Side-chain edits in a minibinder for an ABM domain-containing protein

Our target is an ABM domain-containing protein from Bacteroidales.

Target sequence: MIRLNVFVRVNETNREKAIEAAKELTACSLKEEGCIAYDTFESSTRRDVFMICETWQNAEVLAAHEKTAHFAQYVGIIQELAEMKLEKFEF

Starting binder sequence: GPEDFGELSEEDKAKNYFLFIADAFTAEEYEEWLKELLKENGGNFSESTKRMYRRALEFFKEYDAQ

This is the structural model for those sequences.
């Protein structure tokens, strides 16, 4: 399985819109084949940070996720509003 | 983690996007996918987002040339 931790740093002006885009991305991603877990979490200590936690069954379903129109749409919005950094683990 | 954040240029954002998806595509697959994405959904993207996605194609081509 593959675990992704996607950290997003966003200023106060853009925070609400970035989190909303992450929620829409979450809702779409949960419907995808091979999506084991997908959710968006706000930091309890850093108002300018939230994260998206993802678990995918394998590399093939993760690749399919990254090819979806909703991935491009909402990742595009978040990258315009904020800074994203990925941590990827296989297990 | 979030402690590793710095300010990212448009170039750095495009490289990060490329690294997110590099394992999903060959350069040829990404080019065709991007063409169809923009044809079907182009109105949903800002010009800066389109520049980032087009710049990522250059990174794919550089990796394939190695």
């Amino acid at each position: 399985m593959i675990r992704l931790n996607v950290f997003v740093r966003v200023n106060e002006t853009n925070r609400e819109k970035a989190i909303e885009a992450a929620k829409e991305l979450t809702a779409c991603s949960l419907k995808e084949e091979g999506c084991i877990a997908y959710d968006t979490f706000e930091s309890s200590t850093r108002r300018d940070v939230f994260m998206i936690c993802e678990t995918w069954q394998n590399a093939e379903v993760l690749a399919a996720h990254e090819k979806t129109a909703h991935f491009a749409q909402y990742v595009g919005i978040i990258q315009e509003l904020a800074e994203m950094k990925l941590e990827k683990f296989e297990f | 983690g979030p402690e590793d954040f710095g300010e990212l240029s448009e170039e750095d954002k495009a490289k990060n996007y490329f690294l997110f998806i590099a394992d999903a595509f060959t350069a040829e697959e990404y080019e065709e996918w991007l063409k169809e994405l923009l044809k079907e959904n182009g109105g949903n993207f800002s010009e800066s987002t389109k520049r980032m996605y087009r710049r990522a194609l250059e990174f794919f081509k550089e990796y394939d040339a190695q």

Every structure here is predicted, and every verdict on binding is computed from those structures rather than measured.

We begin with E7R/Y53I, a pair predicted to be damaging. In the starting binder, Glu7 lies in a loop and only grazes the target's Glu83. Tyr53, on helix 3, rests against the target's Ala72 and hydrogen bonds to the backbone of Ala72 and Gly76. An isoleucine side chain cannot make those bonds, but this design yields no reliable model of the complex, so we cannot say which edit is responsible.

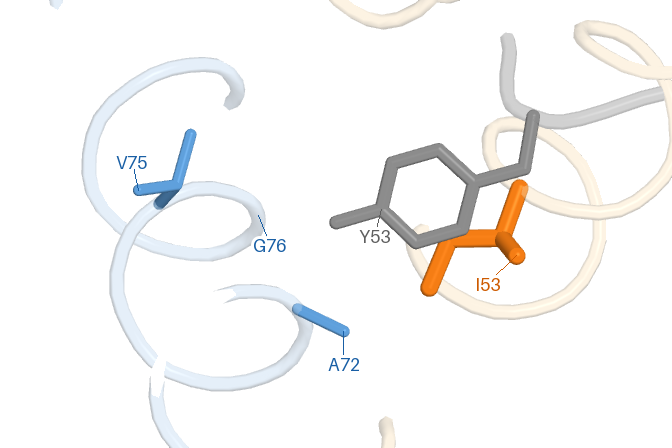
Y53I is shown beside target Ala72, Val75 and Gly76, with the old side chain gray, the new one orange and the target's residues blue. Here and below, any dashes link polar atoms that lie close in one sampled model; the description keeps to bonds found in a majority of the models.

Back on the starting binder, Y17V is predicted to be strongly advantageous. Tyr17, on helix 1, leans on the target's Val75, whereas valine only brushes Val75 and Gln79. Nearby, the binder's Lys13 and Asn16 gain hydrogen bonds to Gln79, while its N-terminal loop loses some packing. Perhaps removing the bulky ring lets helix 1 settle more comfortably against the target. This becomes the best design so far.

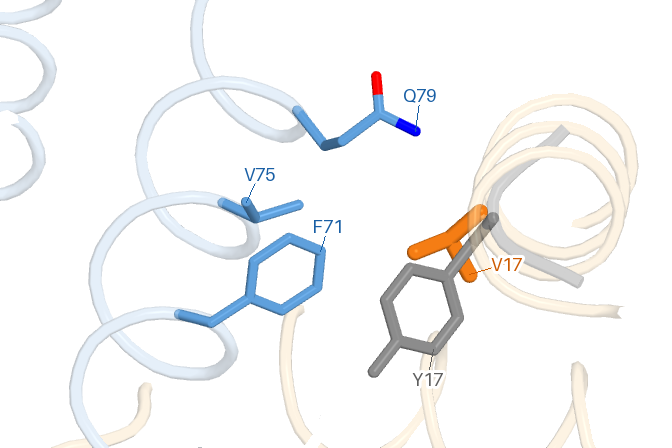
Y17V is shown with target Phe71, Val75 and Gln79.

Adding K13Q/F20L, both on helix 1, is predicted to be damaging. Gln13 keeps the lysine's contacts with the target's Gln79 but lacks its hydrogen bond to the Glu80 backbone. Phe20 lies against the target's Met84 and Leu86, and leucine trades Met84 for Phe71 and Val75. The binder's Asn16 also loses its bond to Gln79. Either edit could carry the cost, and we keep neither.

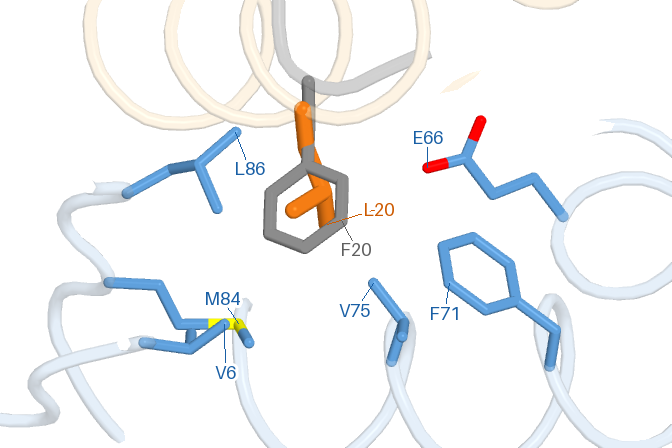
F20L appears among target Phe71, Val75, Met84 and Leu86.

The next design, F20M/S48K, is predicted to be advantageous. Methionine is a flexible, hydrophobic replacement for the ring, and it stays against the target's Met84 while giving up Leu86. On helix 3, Ser48 hardly reaches the target's Glu80, but the longer lysine lies against it and brings a complementary charge, although no salt bridge is modelled. We cannot divide the credit, and both edits join Val17 in the best design so far.

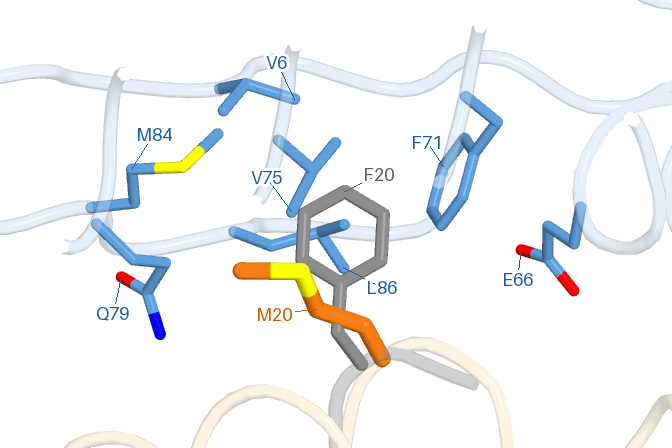
F20M is drawn with target residues including Phe71, Met84 and Leu86.

For M20L/F45Y, the prediction is severely damaging. Once again, leucine at binder position 20 leaves the target's Met84, this time for Phe71 and Leu86, and the binder's Lys13 and Asn16 lose hydrogen bonds to Gln79 and Met84, respectively. In the loop before helix 3, Tyr45 covers the target's Ala72 and Gln73 just as phenylalanine does. Both Leu20 designs fare poorly, suggesting that a branched side chain fits badly here, but each carries a second edit.

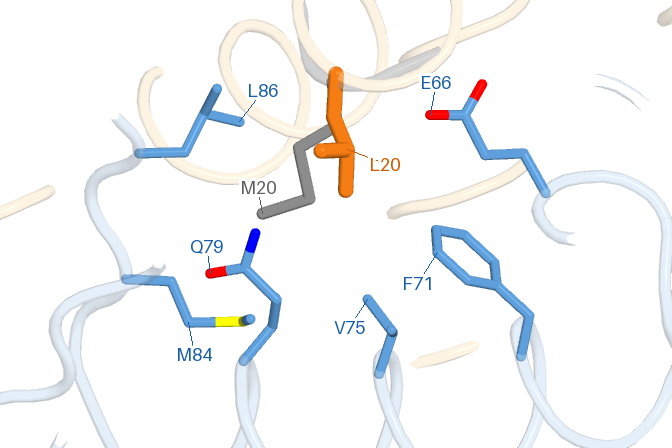
M20L is seen near target Phe71, Gln79, Met84 and Leu86.

L8W/M52N is predicted to be strongly damaging. Leu8, in the binder's N-terminal loop, touches the target's Glu83, and tryptophan spreads along that strand to Met84 and Lys85. On helix 3, Asn52 retains the methionine's contact with the target's Gln79, but the binder's Lys13 loses part of its hold on that residue. The large ring may displace the loop, or the short, polar asparagine may be a poor substitute for methionine.

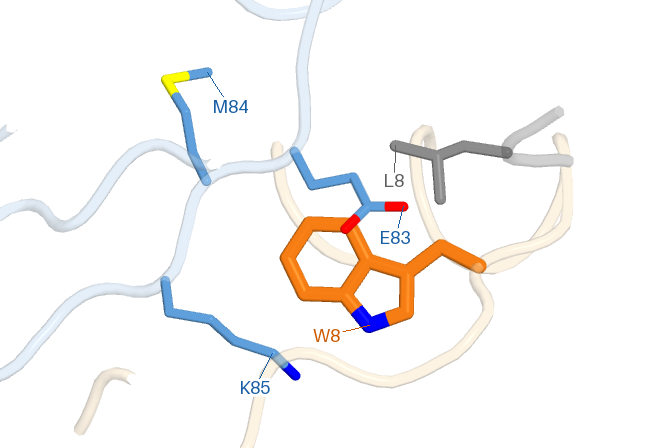
L8W is shown with target Glu83, Met84 and Lys85, the old binder laid onto the new pose.

Now take K13R/L37V, which is predicted to be damaging. Arg13 hydrogen bonds to the target's backbone at Gln79 and Ala82 but no longer nestles against Gln79 as lysine does, and the binder's Asn16 loses its bond to Met84. On helix 2, Leu37 spans the target's Ala69 and Ala72, while the shorter valine reaches only Ala69. Both edits preserve chemical character, so a change in shape is the likelier explanation.

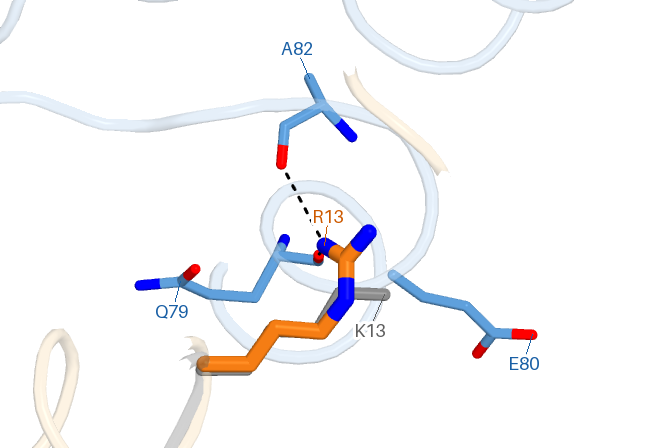
K13R appears beside target Gln79, Glu80 and Ala82.

On helix 2, N41D/N44F also comes out as damaging in the prediction. The original asparagines only skim the target's Ala69 and Gln73, respectively. Asp41 finds no consistent partner, while Phe44 settles against the target's Gln73 and Ile77. The contacts do not explain this result, since the design gains packing and still fares worse.

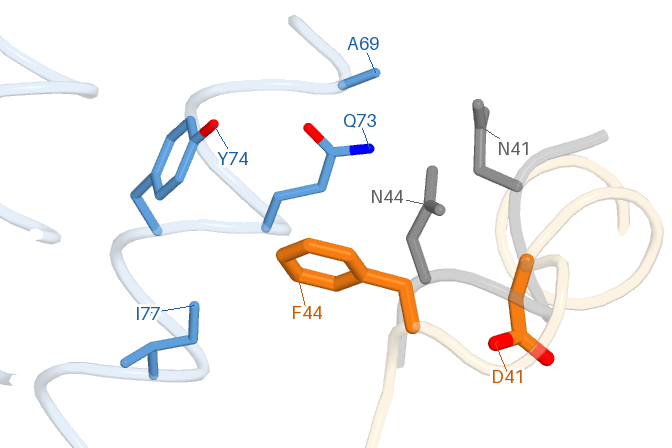
N44F and N41D are drawn with target Ala69, Gln73, Tyr74 and Ile77.

The single edit E3H is predicted to be tolerated, with little change either way. Glu3, in the binder's N-terminal loop, makes only glancing contact with the target's Arg9. Histidine instead lies against the target's Phe7, Arg46 and Val49. A ring is a reasonable partner for that partly hydrophobic patch, but it brings no clear benefit, so Glu3 stays.

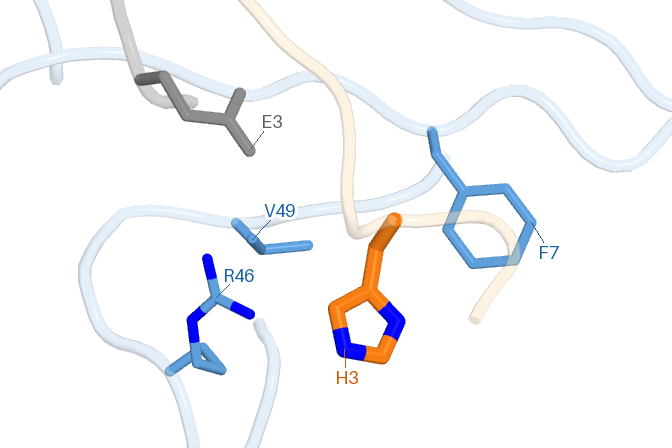
E3H is shown near target Phe7, Arg46 and Val49, with the old binder superposed on the new pose.

On helix 1, N16E is predicted to be damaging. Asn16 hydrogen bonds to the target's Gln79 and to the backbone of Met84, whereas glutamate rests against Lys85. The binder's Lys13 and Val17 also lose contacts with Gln79, although its Phe5 and Met20 gain packing. A longer, negatively charged side chain may be hard to accommodate beside the target's strand, and may unsettle its neighbours.

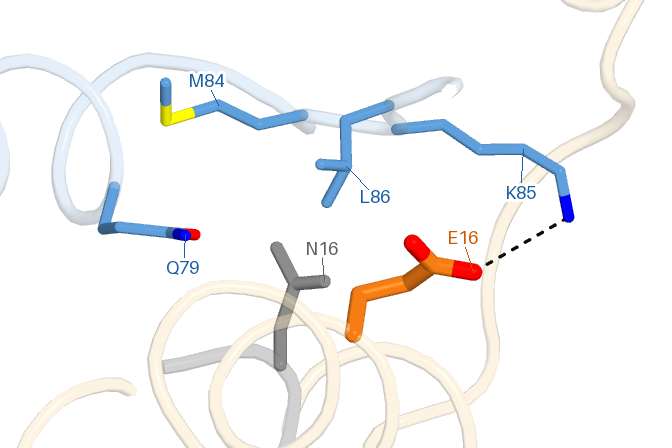
N16E is seen with target Gln79, Met84, Lys85 and Leu86.

With E3S, we have an edit predicted to be tolerated, leaving things much as they are. The small serine exchanges the glutamate's faint contact with the target's Arg9 for one with Val49. Since glutamate, histidine and serine fare alike, this loop position probably contributes little. The best design so far is unchanged.

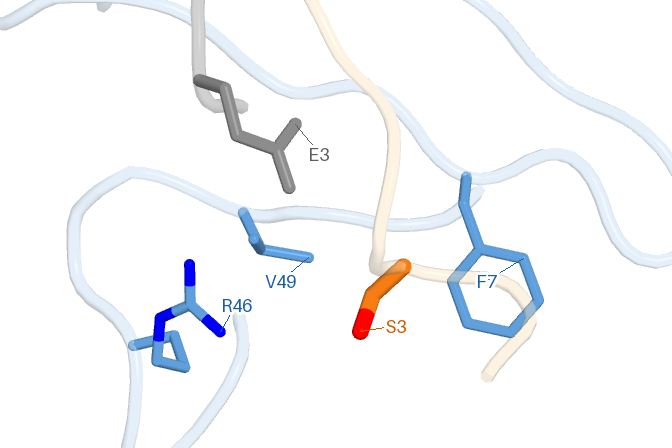
E3S appears with target Phe7, Arg46 and Val49, the old binder overlaid on the new pose.

The pair E3D/N16T is predicted to be tolerated, with no clear net effect. Asp3 forms a salt bridge with the target's Arg46. Thr16 gives up the asparagine's hydrogen bonds and scarcely reaches the target's Gln79 and Met84, while the binder's Met20 picks up Phe71. The gains may offset the losses, or those hydrogen bonds may be dispensable when the replacement is small and neutral. Neither edit goes forward.

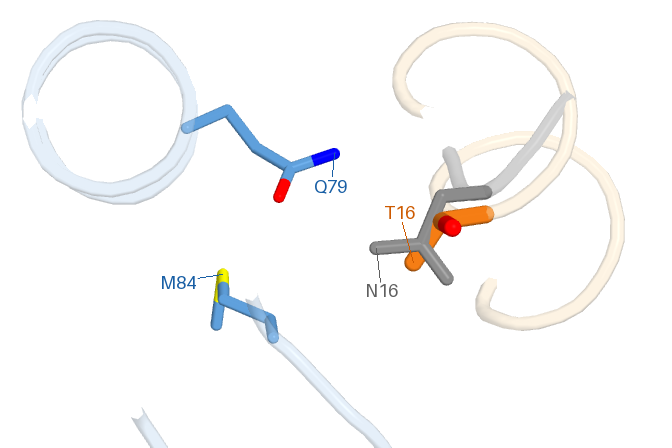
N16T is drawn beside target Gln79 and Met84.

Next comes L8S, and it is predicted to be advantageous. Where leucine simply leans on the target's Glu83, serine hydrogen bonds to it through both backbone and side chain. The binder's Phe5 also gains packing against the target's Phe7 and Val8. A small hydrogen bond donor plausibly suits this acidic partner better than a hydrophobic group does, which also fits the poor showing of the Trp8 design. Ser8 joins the best design so far.

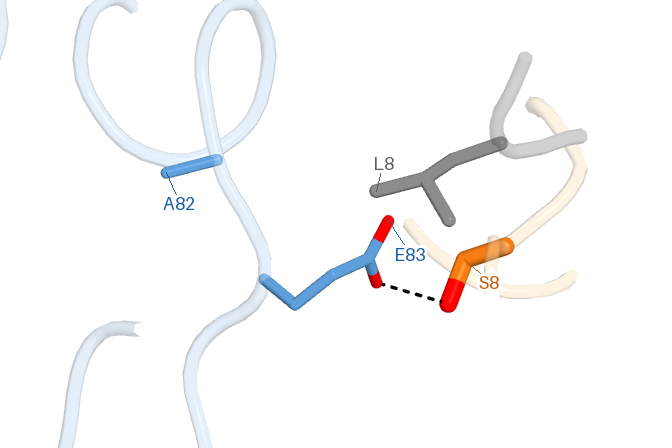
L8S is shown next to target Ala82 and Glu83.

V17L/A22K, on helix 1, is predicted to be tolerated and essentially neutral. By now Val17 sits against the target's Gln79, while leucine only grazes Gln79 and Val75. Binder position 22 has no lasting contact with the target as either alanine or lysine. Notice that the binder's Met20 loses the target's Met84 without an overall penalty, so that contact alone is unlikely to explain the Leu20 designs. We keep Val17 and Ala22.

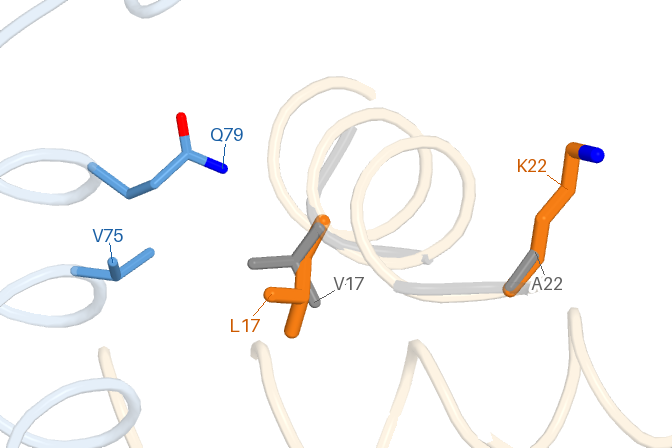
V17L and A22K are shown with target Val75 and Gln79.

The design with I21Y/N41F is predicted to be severely damaging. Ile21, on helix 1, fits against the target's Glu66 and Phe71, and tyrosine keeps only Phe71. Phe41 reaches the target's Ala72 and Gln73, where asparagine merely brushes Ala69. The binder's N-terminal loop gains backbone hydrogen bonds, but Ser8 and Lys13 lose bonds to the target's Glu83 and Gln79. Such distant changes suggest that one or both rings shift the binder on the target.

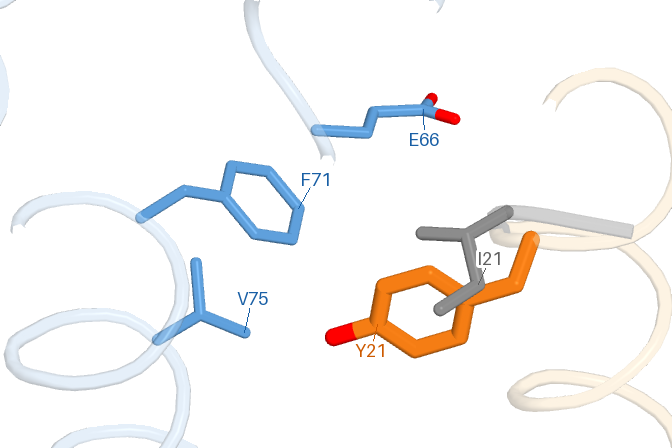
I21Y appears among target Glu66, Phe71 and Val75.

For F5E/Y53W, the prediction is that the pair is tolerated, about level with the best design so far. In the binder's N-terminal loop, Phe5 touches the target's Phe7, Val8, Arg9, Glu83 and Lys85, and glutamate holds on to none of them. Trp53 preserves the tyrosine's packing and hydrogen bond at the target's Ala72, presumably donating from its ring nitrogen, and adds Phe71 and Val75. This design alone cannot tell us whether one edit compensates for the other, and neither is kept.

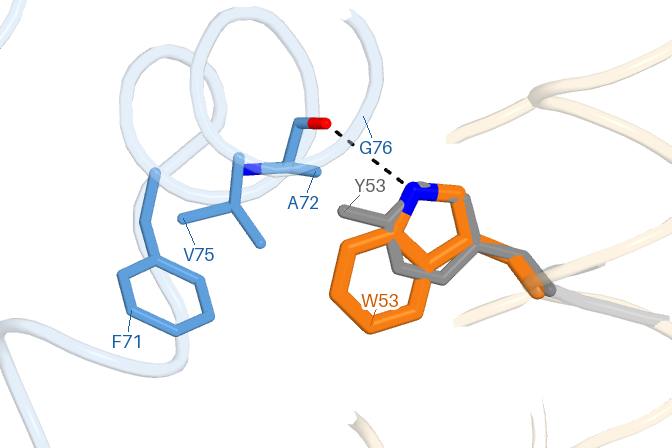
Y53W is drawn with target Phe71, Ala72, Val75 and Gly76.

On its own, F5E is also predicted to be tolerated, with no appreciable change. Glu5 again has no stable partner, and the binder's Pro2 comes away from the target's Phe7. So Trp53 apparently has no loss to make up for, and Phe5 seems to matter less than its broad contacts suggest. The edit is not carried forward.

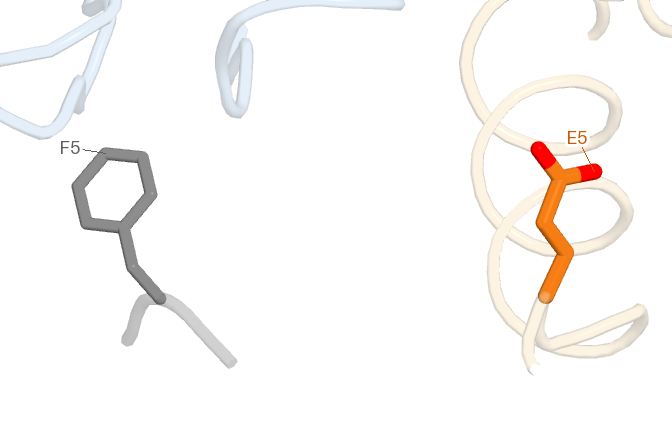
F5E is shown with the old binder laid onto the new pose and no target residue near enough to draw.

The best design overall therefore carries L8S/Y17V/F20M/S48K. It ranks far above the start in predicted binding, and its interface is modelled with confidence.

Final binder sequence: GPEDFGESSEEDKAKNVFLMIADAFTAEEYEEWLKELLKENGGNFSEKTKRMYRRALEFFKEYDAQ

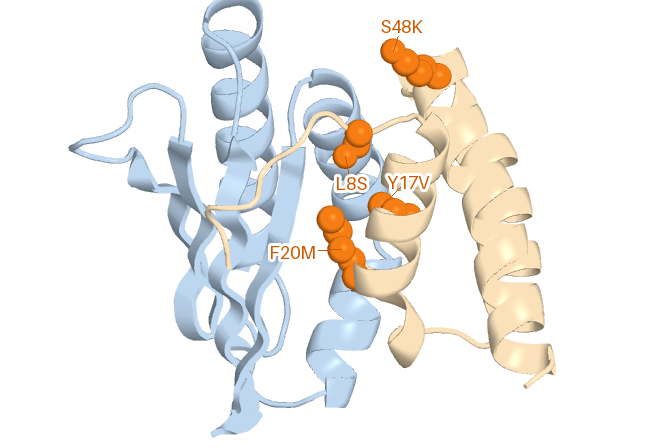
The whole final complex has the target in pale blue and the binder in pale orange, with orange spheres for side chains that differ from the start.

So what does this target want from a binder? The predictions favor a close polar fit along the target's stretch from Gln79 to Met84. The clearest evidence, from single edits, is for a small hydrogen bonding serine at binder position 8 and a compact valine in place of tyrosine at 17. Lys13 and Asn16 complete that network, and position 16 appears to prefer a small, neutral side chain. Flexible Met20 and positively charged Lys48, facing the target's Met84 and Glu80, are favored as a pair.

Along the target's helical surface, the favored design keeps aliphatic Ile21 and Leu37, aromatic Phe45, and an aromatic hydrogen bond donor at 53, although these are only varied alongside other edits. The binder's Asp23, Trp33, Ser46 and Thr49 also make polar contacts, but their importance is untested.

The predictions argue against glutamate at binder position 16 and, less certainly because the edits come in pairs, against leucine at 20, isoleucine at 53, and large rings at 8, 21, 41 and 44. They are largely indifferent to the edits tried at 3 and 5. Above all, they give little reward for extra contact as such, and tend to favor side chains that leave helix 1 well seated against the target's Gln79.